The starting design is a 64-residue minibinder that lays two strands, a loop and its second helix against a DUF2833 domain-containing protein from an unclassified Rauchvirus. All structures and outcomes here are model predictions, plausible but not verified by experiment.

Target sequence: MPAKFDIRAATLGDAVWFSTRLREADRLEVEAACGKDVETALRHAVQASALAWVASKNGLPIVLLGCADFTPGVGSPWLMATDEALRLGPALTALAKERVALVRKTWPKLLNYVDARNLVSVRWLKRIGFKIHETVPYGVNDEPFHPFSMGA

Starting design: DLLEKLKKALKEEGYALVEKEKEYKGKKRTMYQFAKIEGDKIKPFSYPKLTKSELETSVKILKE

Predicted structure:
């Protein structure tokens, strides 16, 4: 059995907690997409998401994730992780596949954007089953991001 | 124009695009957000807000 995670609904307090504890590539991605105020960006993501969770290992939160509406039938999934999550790759992949299946009951199609510099996440999204598209300028500084999608 | 076609199709389905100007480090941009038309009200619902180019990229991908 892979490492077990405790999964619970996310709160705004969790967004605050994660805002100073993201792995560097995730923090840089949030800053490139939304500007420098990571705490505000994460609180808004949690508030906007019909489904949002915290995954913890041994009482330590390691992943904040969810899915918000993009348009009817299309959701925008997101995931922000601490450095500790990097050490749990296979177990996190299993978790993500399970959560993707769950959110697709509400949103048959998924679409979001990932910072092209966030190489670990780009590779991981492919492993989960997302299609990764060519980079486009995105976010507050027109940095290169990959659109990624799932479903038909 | 893809944006105008999208606005028309959305209106037929009871949706709209809300335009909002956002500023970051002195740079202003028009941002678009999906909204639902409910009687006399237009209620934004989508996240995130997108520039015209980002919105067009998203629509193109979703049509494929």
């Amino acid at each position: 059995m892979p490492a077990k995670f405790d999964i619970r609904a996310a709160t705004l307090g969790d967004a605050v907690w994660f805002s100073t504890r993201l792995r560097e590539a995730d923090r840089l991605e949030v800053e490139a997409a939304c500007g420098k105020d990571v705490e505000t960006a994460l609180r808004h993501a949690v508030q906007a998401s019909a489904l949002a969770w915290v995954a913890s290992k041994n009482g330590l939160p390691i992943v904040l994730l969810g899915c918000a509406d993009f348009t009817p039938g299309v959701g925008s999934p997101w995931l922000m992780a601490t450095d500790e999550a990097l050490r749990l790759g296979p177990a996190l992949t299993a978790l993500a596949k399970e959560r993707v299946a769950l959110v697709r009951k509400t949103w048959p199609k998924l679409l979001n954007y990932v910072d092209a510099r966030n190489l670990v996440s780009v590779r991981w999204l492919k492993r989960i089953g997302f299609k990764i598209h060519e980079t486009v300028p995105y976010g507050v500084n027109d940095e290169p991001f990959h659109p990624f999608s799932m479903g038909a | 124009d893809l944006l105008e076609k999208l606005k028309k199709a959305l209106k037929e389905e009871g949706y709209a695009l809300v335009e909002k100007e956002k500023e970051y480090k002195g740079k202003k941009r028009t941002m678009y957000q999906f909204a639902k038309i409910e009687g006399d009200k237009i209620k934004p619902f989508s996240y995130p807000k997108l520039t015209k180019s980002e919105l067009e990229t998203s629509v193109k991908i979703l049509k494929e």

The binder's F34, S46, L50, S58 and L62 gather around F70, on a target strand, while its F45 and Y47 lie along the nearby D69. Its second helix runs across the target's Y113, L111 and H133, and its Y24 and R29 reach a target loop carrying V140 and D142. Mutations always refer to the binder. Each design is built on, and compared with, the best so far, called the incumbent.

The first design makes Y24I and I61N. Y24 rests against the target's G35 and V140, and I61 against its L111, H133 and P147. Bottom line on the pair: much poorer predicted binding. The model finds no reliable placement for the binder. A polar amide may suit that largely nonpolar patch badly, though losing the tyrosine ring could matter too.

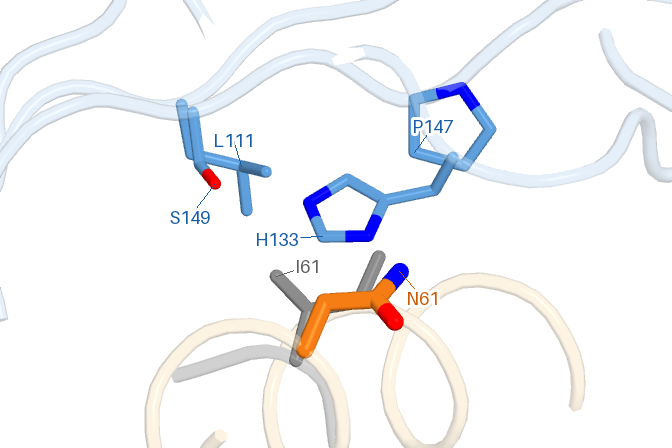
I61N near target L111, H133 and P147, with the old side chain gray, the new one orange and target residues blue. The close-ups each come from a single predicted structure, whose polar contacts are dashed; some don't hold up in repeat predictions, and the text doesn't count them.

F45L and L62Y alter a ring lying over the target's D69, T71 and P72 and a leucine touching its F70, V74 and L111. This variant's modelled grip is far looser than before. L45 has no lasting contact, and the binder shifts, with Y62 hydrogen bonding to the target backbone at L110 and M150. The binder's F34, S46 and residue 62 all leave target F70, which may explain the loss.

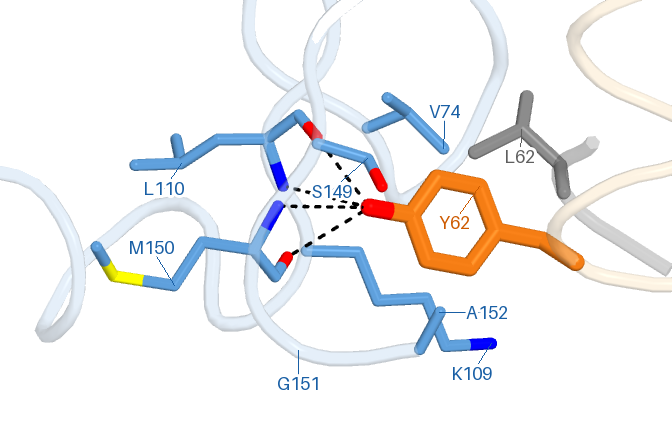
L62Y with target V74, K109, L110 and M150.

K27H changes a strand residue with no regular partner, and I61Q replaces the isoleucine against target L111, H133 and P147. Given both, the binder is expected to bind much worse. No dependable pose emerges. Since K27 sits outside the interface, the polar glutamine is the likelier cause.

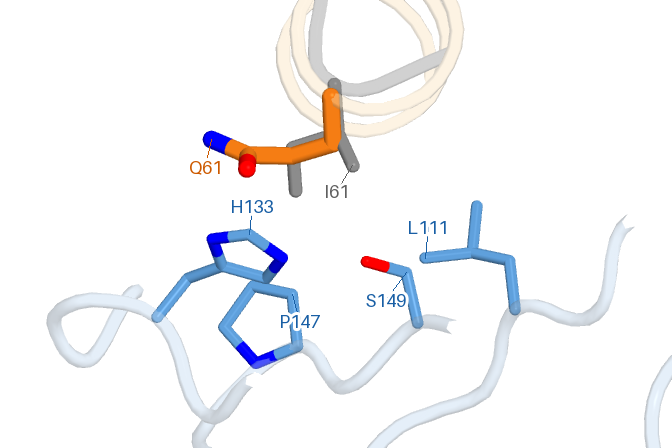
I61Q with target L111, H133 and P147.

K25E reverses the charge of a loop residue that makes no consistent contact, while L50D replaces a leucine touching target F70. In this variant, the predicted interaction is greatly weakened. E25 only grazes the target's N141, and D50 leaves F70 to brush its Y138, G139 and V140. A carboxylate is probably a poor substitute for a hydrocarbon beside an aromatic ring.

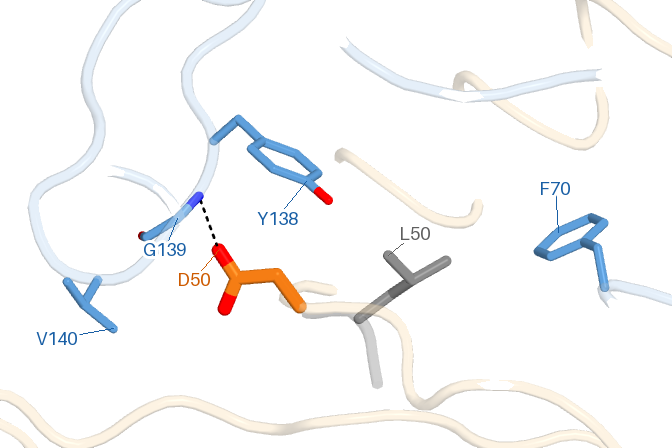
L50D with target F70, Y138, G139 and V140.

L50F enlarges the same neighbor of target F70, and I61A trims the side chain on target L111, H133 and P147. The variant's affinity is estimated to be far lower than the incumbent's. F50 still meets F70, but A61 reaches only H133, and the binder's S46 also loses F70. Alanine may leave its patch underfilled, while phenylalanine may crowd the loop.

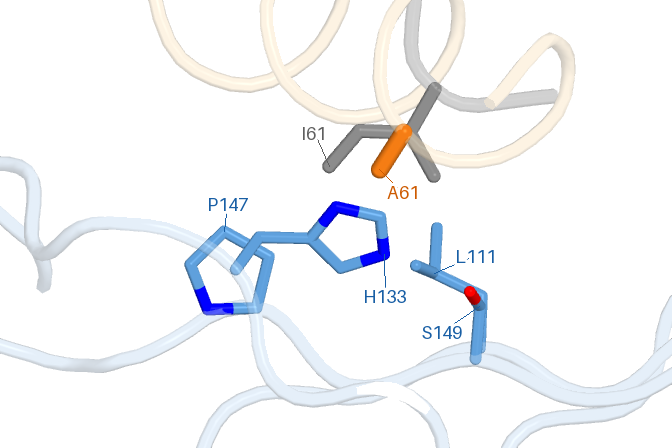
I61A with target L111, H133 and P147.

K22R changes a strand lysine with no stable contact, and F45Y adds a hydroxyl to the ring over target D69, T71 and P72. I'd call the pair a predicted winner for binding, and it becomes the incumbent. R22 lies against target V140 and hydrogen bonds to the G139 backbone, a bond the binder's R29 gives up. Y45 retains only target D69. Arginine's longer reach may be what helps, but neither mutation is tested alone.

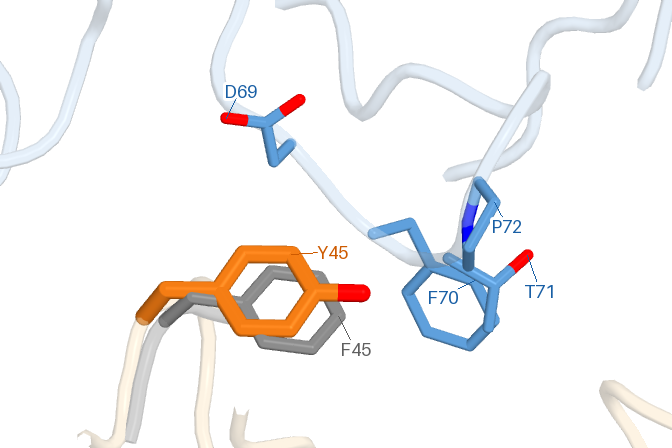
F45Y with target D69, T71 and P72.

Y24T shrinks the residue on target G35 and V140, and I61W enlarges the one on target L111, H133 and P147. Bottom line: much poorer binding is expected. T24 hardly reaches V140, and W61 keeps H133 and P147 but misses L111. The binder's Y47 also comes off the target's A45 and A48. A broad indole may not seat where isoleucine does, and threonine seems too short to replace tyrosine.

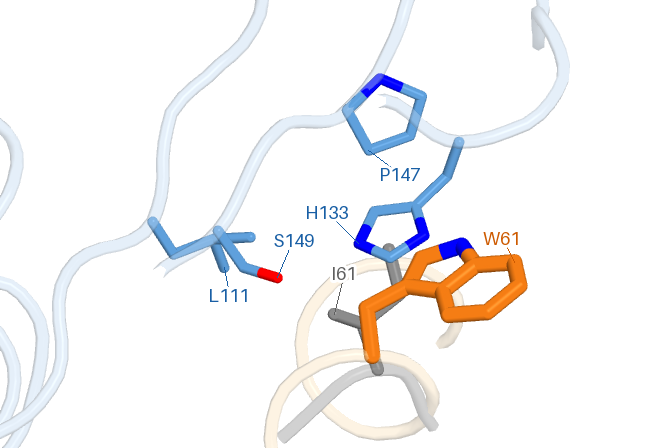
I61W with target L111, H133 and P147.

S46N and S58V replace serines that flank target F70, with S58 also hydrogen bonding to target Y113. The computed grip is far looser than before. N46 turns to the target's A48, while V58 touches its F70 and L111 but has no hydroxyl for Y113. The binder's F34 loses F70 as well. Small polar side chains may fit best this close to the ring.

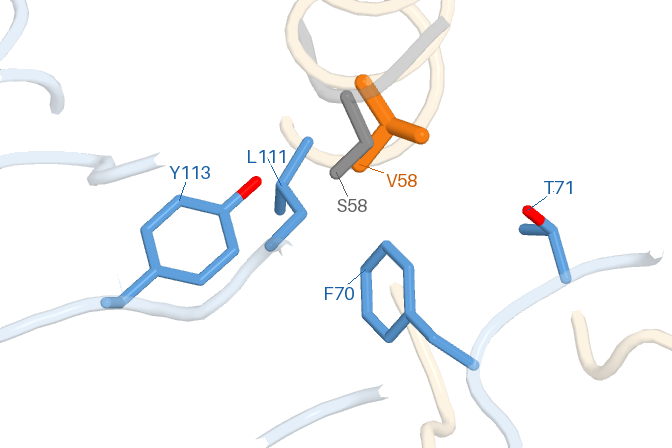
S58V with target F70, L111 and Y113.

P48R replaces a loop proline that only skims target S76 and Y138, and L62Y is tried again at the leucine on target F70, V74 and L111. With these mutations, the binder is predicted to bind better, and both are carried into the new incumbent. R48 lies against target F70 and hydrogen bonds to S76, N112 and Y138. Y62 touches target F70, T71 and V74, keeping the backbone bond to K109. The binder's Y45 hydrogen bonds to target D69 and regains T71 and P72, although Y47 loses backbone bonds. Arginine's polar network is a plausible source of the gain. L62Y fared badly alongside F45L, so its value may depend on the surrounding residues.

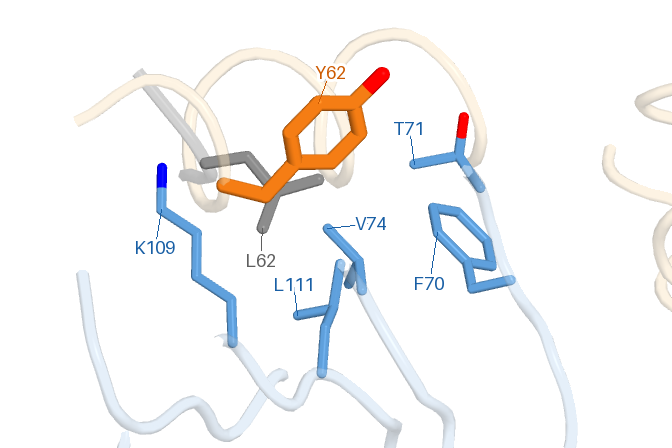
L62Y with target F70, T71, V74 and K109.

A35G alters a strand residue that does not regularly touch the target, and Y62I replaces the ring on target F70, T71 and V74. In this variant, the modelled interaction is weakened. I62 trades T71 for L111, much like the original leucine, and the binder's S46 loses a hydrogen bond to the target's D69 backbone. The ring may fit better in this setting, or glycine may loosen the binder's strand.

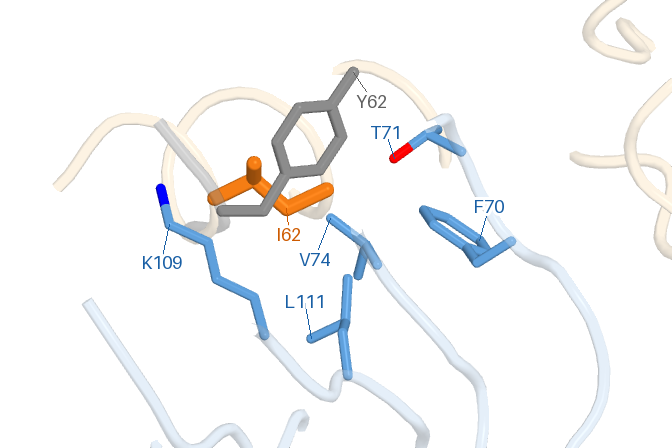
Y62I with target F70, T71, V74 and L111.

E12K reverses a charge on the first helix, where there is no persistent contact, and Y15F removes the hydroxyl from a ring touching target P72. Affinity is estimated to be close to the incumbent's, so neither is kept. K12 finds no partner, and F15 still meets P72. The ring alone appears sufficient against proline.

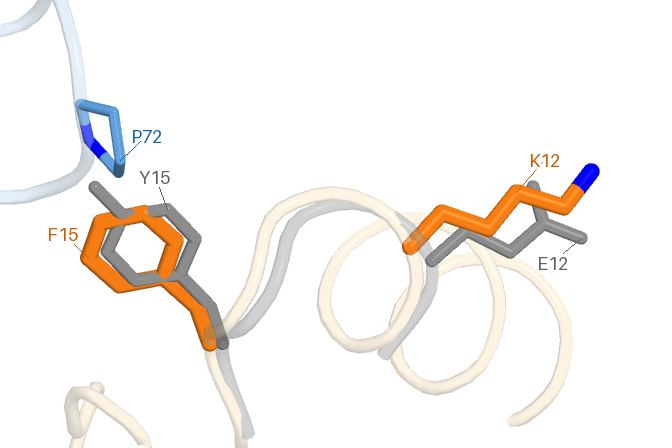
Y15F and E12K, with target P72.

Y15F, again at target P72, is now paired with Y47S, which removes a ring lying on the target's A45, A48 and A68. I'd call this pair neutral for predicted binding, and the incumbent stays. F15 holds its contact, whereas S47 just brushes target A48. Those alanines apparently contribute little, even though tyrosine covers them.

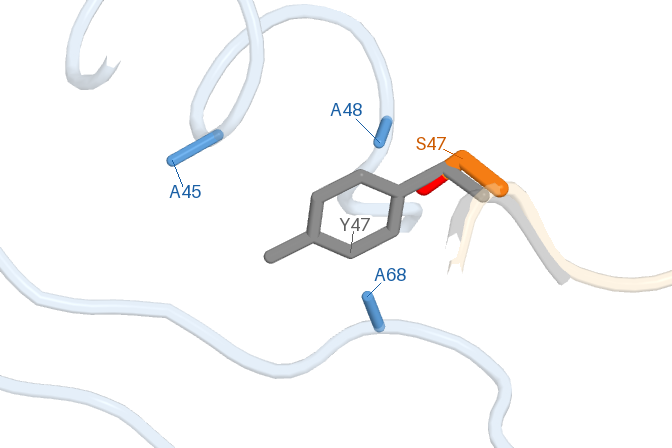
Y47S with target A45, A48 and A68.

L50Y puts a ring in place of the leucine on target F70, and E64W replaces the terminal glutamate, which lightly touches target K131 and H133. Bottom line: far poorer computed binding. Y50 stays on F70 and W64 finds target T71, but the binder's Y45 loses T71 and P72, and its S46 loses the bond to D69. Either bulky newcomer could be displacing the loop.

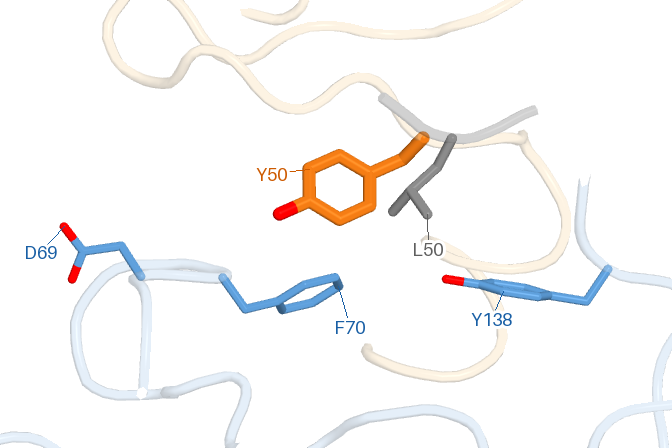
L50Y with target D69, F70 and Y138.

F34Y adds a hydroxyl to the ring on target F70 and T71. E54W replaces a glutamate that touches target Y138 and hydrogen bonds to the G139 backbone. The variant's predicted grip is much looser than before. Y34 keeps the same partners, and W54 spreads across target F70, L111, Y113 and Y138 without the G139 bond. The binder's R48 loses F70 and its bond to Y138, and S58 loses its bond to Y113. Tryptophan probably disrupts a polar network that its extra surface cannot replace.

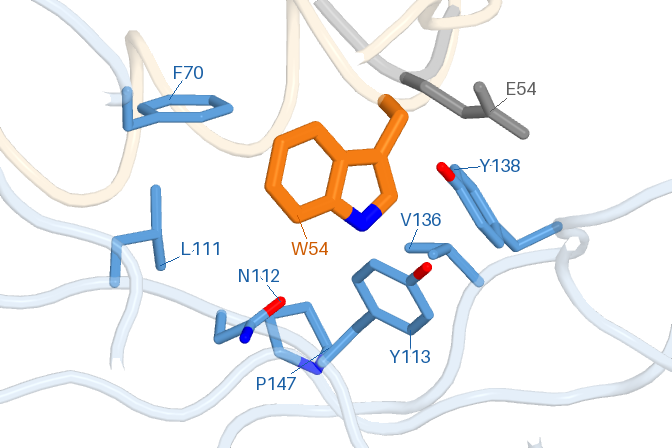
E54W with target F70, L111, Y113 and Y138.

L50V shortens the side chain on target F70, and I61M puts a flexible, unbranched one in place of the isoleucine on target L111, H133 and P147. Given these, the binder is expected to bind far worse. The model cannot settle on a pose. Both replacements are hydrophobic, which suggests that shape also matters at one or both positions.

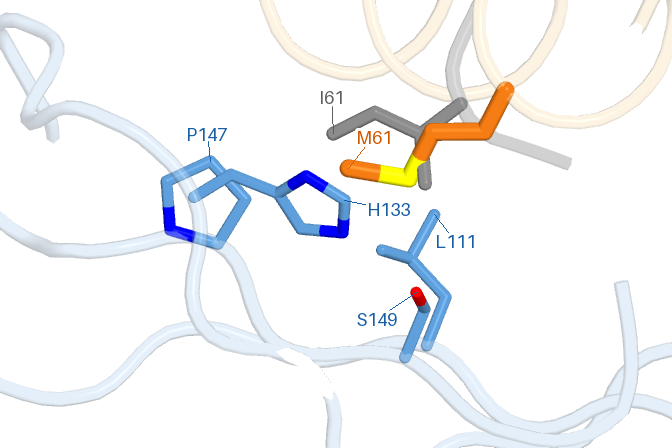
I61M with target L111, H133 and P147.

Y24F takes the hydroxyl off the ring on target G35 and V140, and R29I removes the salt bridge to target D142. The predicted interaction is greatly weakened. F24 keeps only V140, I29 has no regular contact, and the binder moves, taking its F34 off target F70. The binder's K25 forms new hydrogen bonds to target V140 and N141, but these seem not to make up for the missing charge pair or hydroxyl.

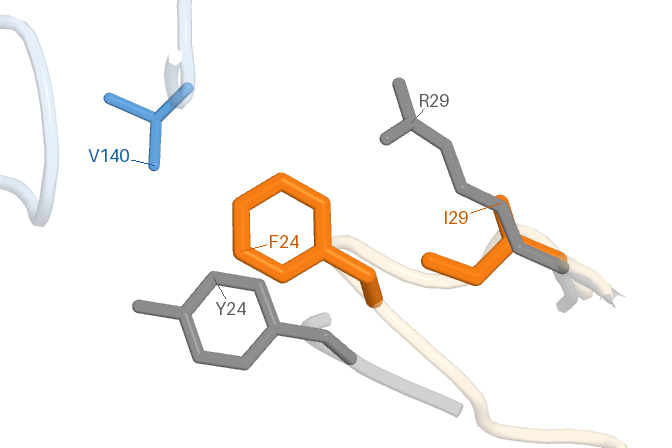
Y24F and R29I with target V140, the old binder laid onto the new pose.

S46Q and S58V revisit the serines beside target F70, which in the incumbent hydrogen bond to the target's D69 backbone and Y113, respectively. Affinity is estimated to be far below the incumbent's. Q46 scarcely meets D69, V58 again touches target F70 and L111, and the binder shifts. Valine is common to both designs that change these serines, but each also enlarges residue 46, so either change could be responsible.

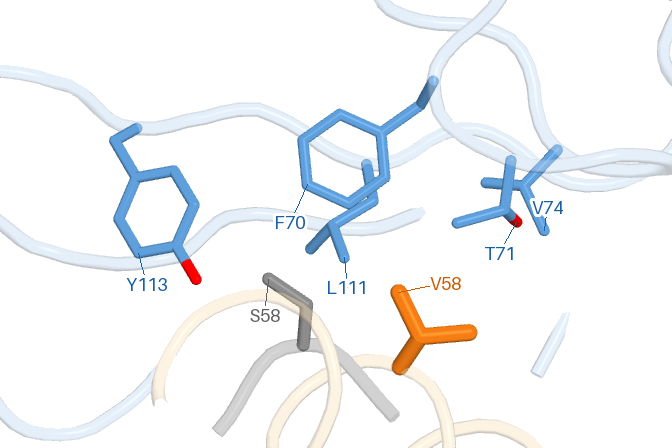
S58V with target F70, L111 and Y113.

R22H replaces the arginine against target V140, and R48L the one that touches target F70 and bonds to S76, N112 and Y138. I'd call the pair a heavy loser for predicted binding. H22 makes only faint contact with V140. L48 still touches F70 and S76 but cannot hydrogen bond through its side chain, and the binder's Y62 leaves target F70 and T71. This suggests that position 48 needs polar reach as well as bulk.

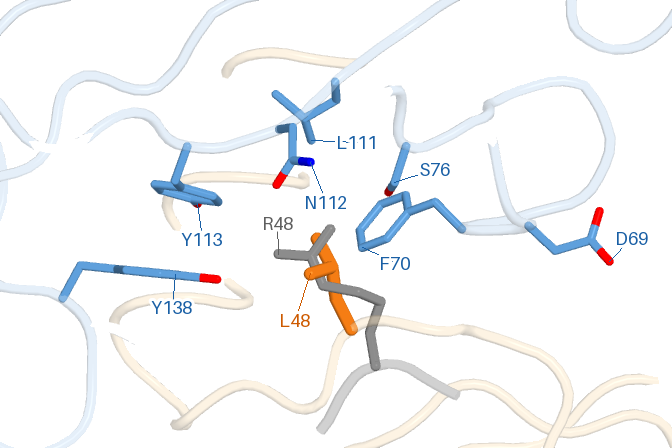
R48L with target F70, S76, N112 and Y138.

F34L and L50A shrink two neighbors of target F70, the former also touching T71. Bottom line: poorer binding is predicted. The binder shifts, with L34 leaving F70 for target T71 and P72, while A50 stays on F70. The binder's Y45 also loses its bond to target D69. Smaller side chains probably enclose F70 less well, though the loss is milder than in the other designs that change L50.

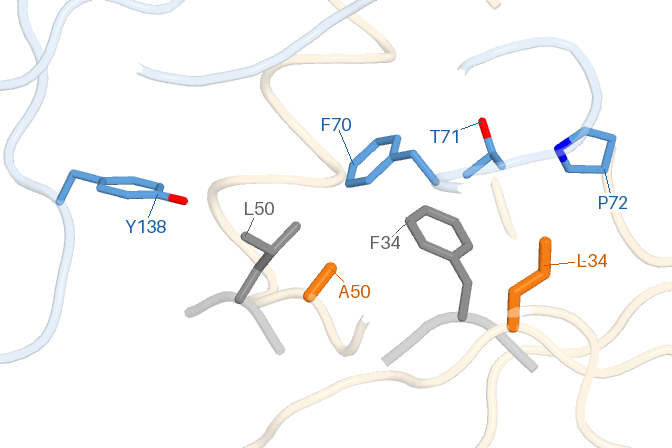
F34L and L50A with target F70, T71, P72 and Y138.

The best design overall carries K22R, F45Y, P48R and L62Y. It is predicted to bind far better than the start, with a confidently modelled interface.

Final design: DLLEKLKKALKEEGYALVEKEREYKGKKRTMYQFAKIEGDKIKPYSYRKLTKSELETSVKIYKE

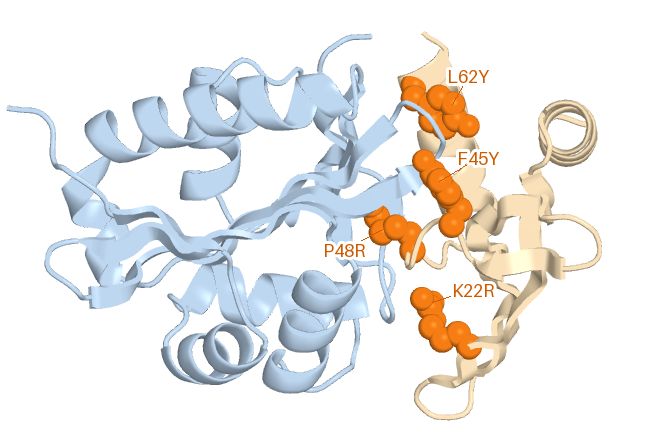
The whole final complex, with the target pale blue, the binder pale orange and side chains that differ from the start as orange spheres.

The predictions favor a binder that closely surrounds the target's F70, with an aromatic ring at binder position 34, leucine at 50, small serines at 46 and 58, and, in this setting, tyrosines at 45 and 62. They favor isoleucine at 61 for the target's L111, H133 and P147, since every design with a polar, smaller, larger or unbranched replacement fares far worse. Mutations always come in pairs here, so these preferences are inferences.

Around that core, the predictions favor polar partners: binder R48 for target S76, N112 and Y138, binder E54 for the target's G139 backbone, and binder S58 for target Y113. At the edge, they favor binder R22 and Y24 against target V140, and binder R29 opposite target D142. Binder position 15 accepts either tyrosine or phenylalanine, and 47 tolerates serine. The changes to avoid are trading hydrogen bonds or the salt bridge for nonpolar contact, putting an acid or a bulky ring at position 50, and anything that draws the binder's F34 away from the target's F70.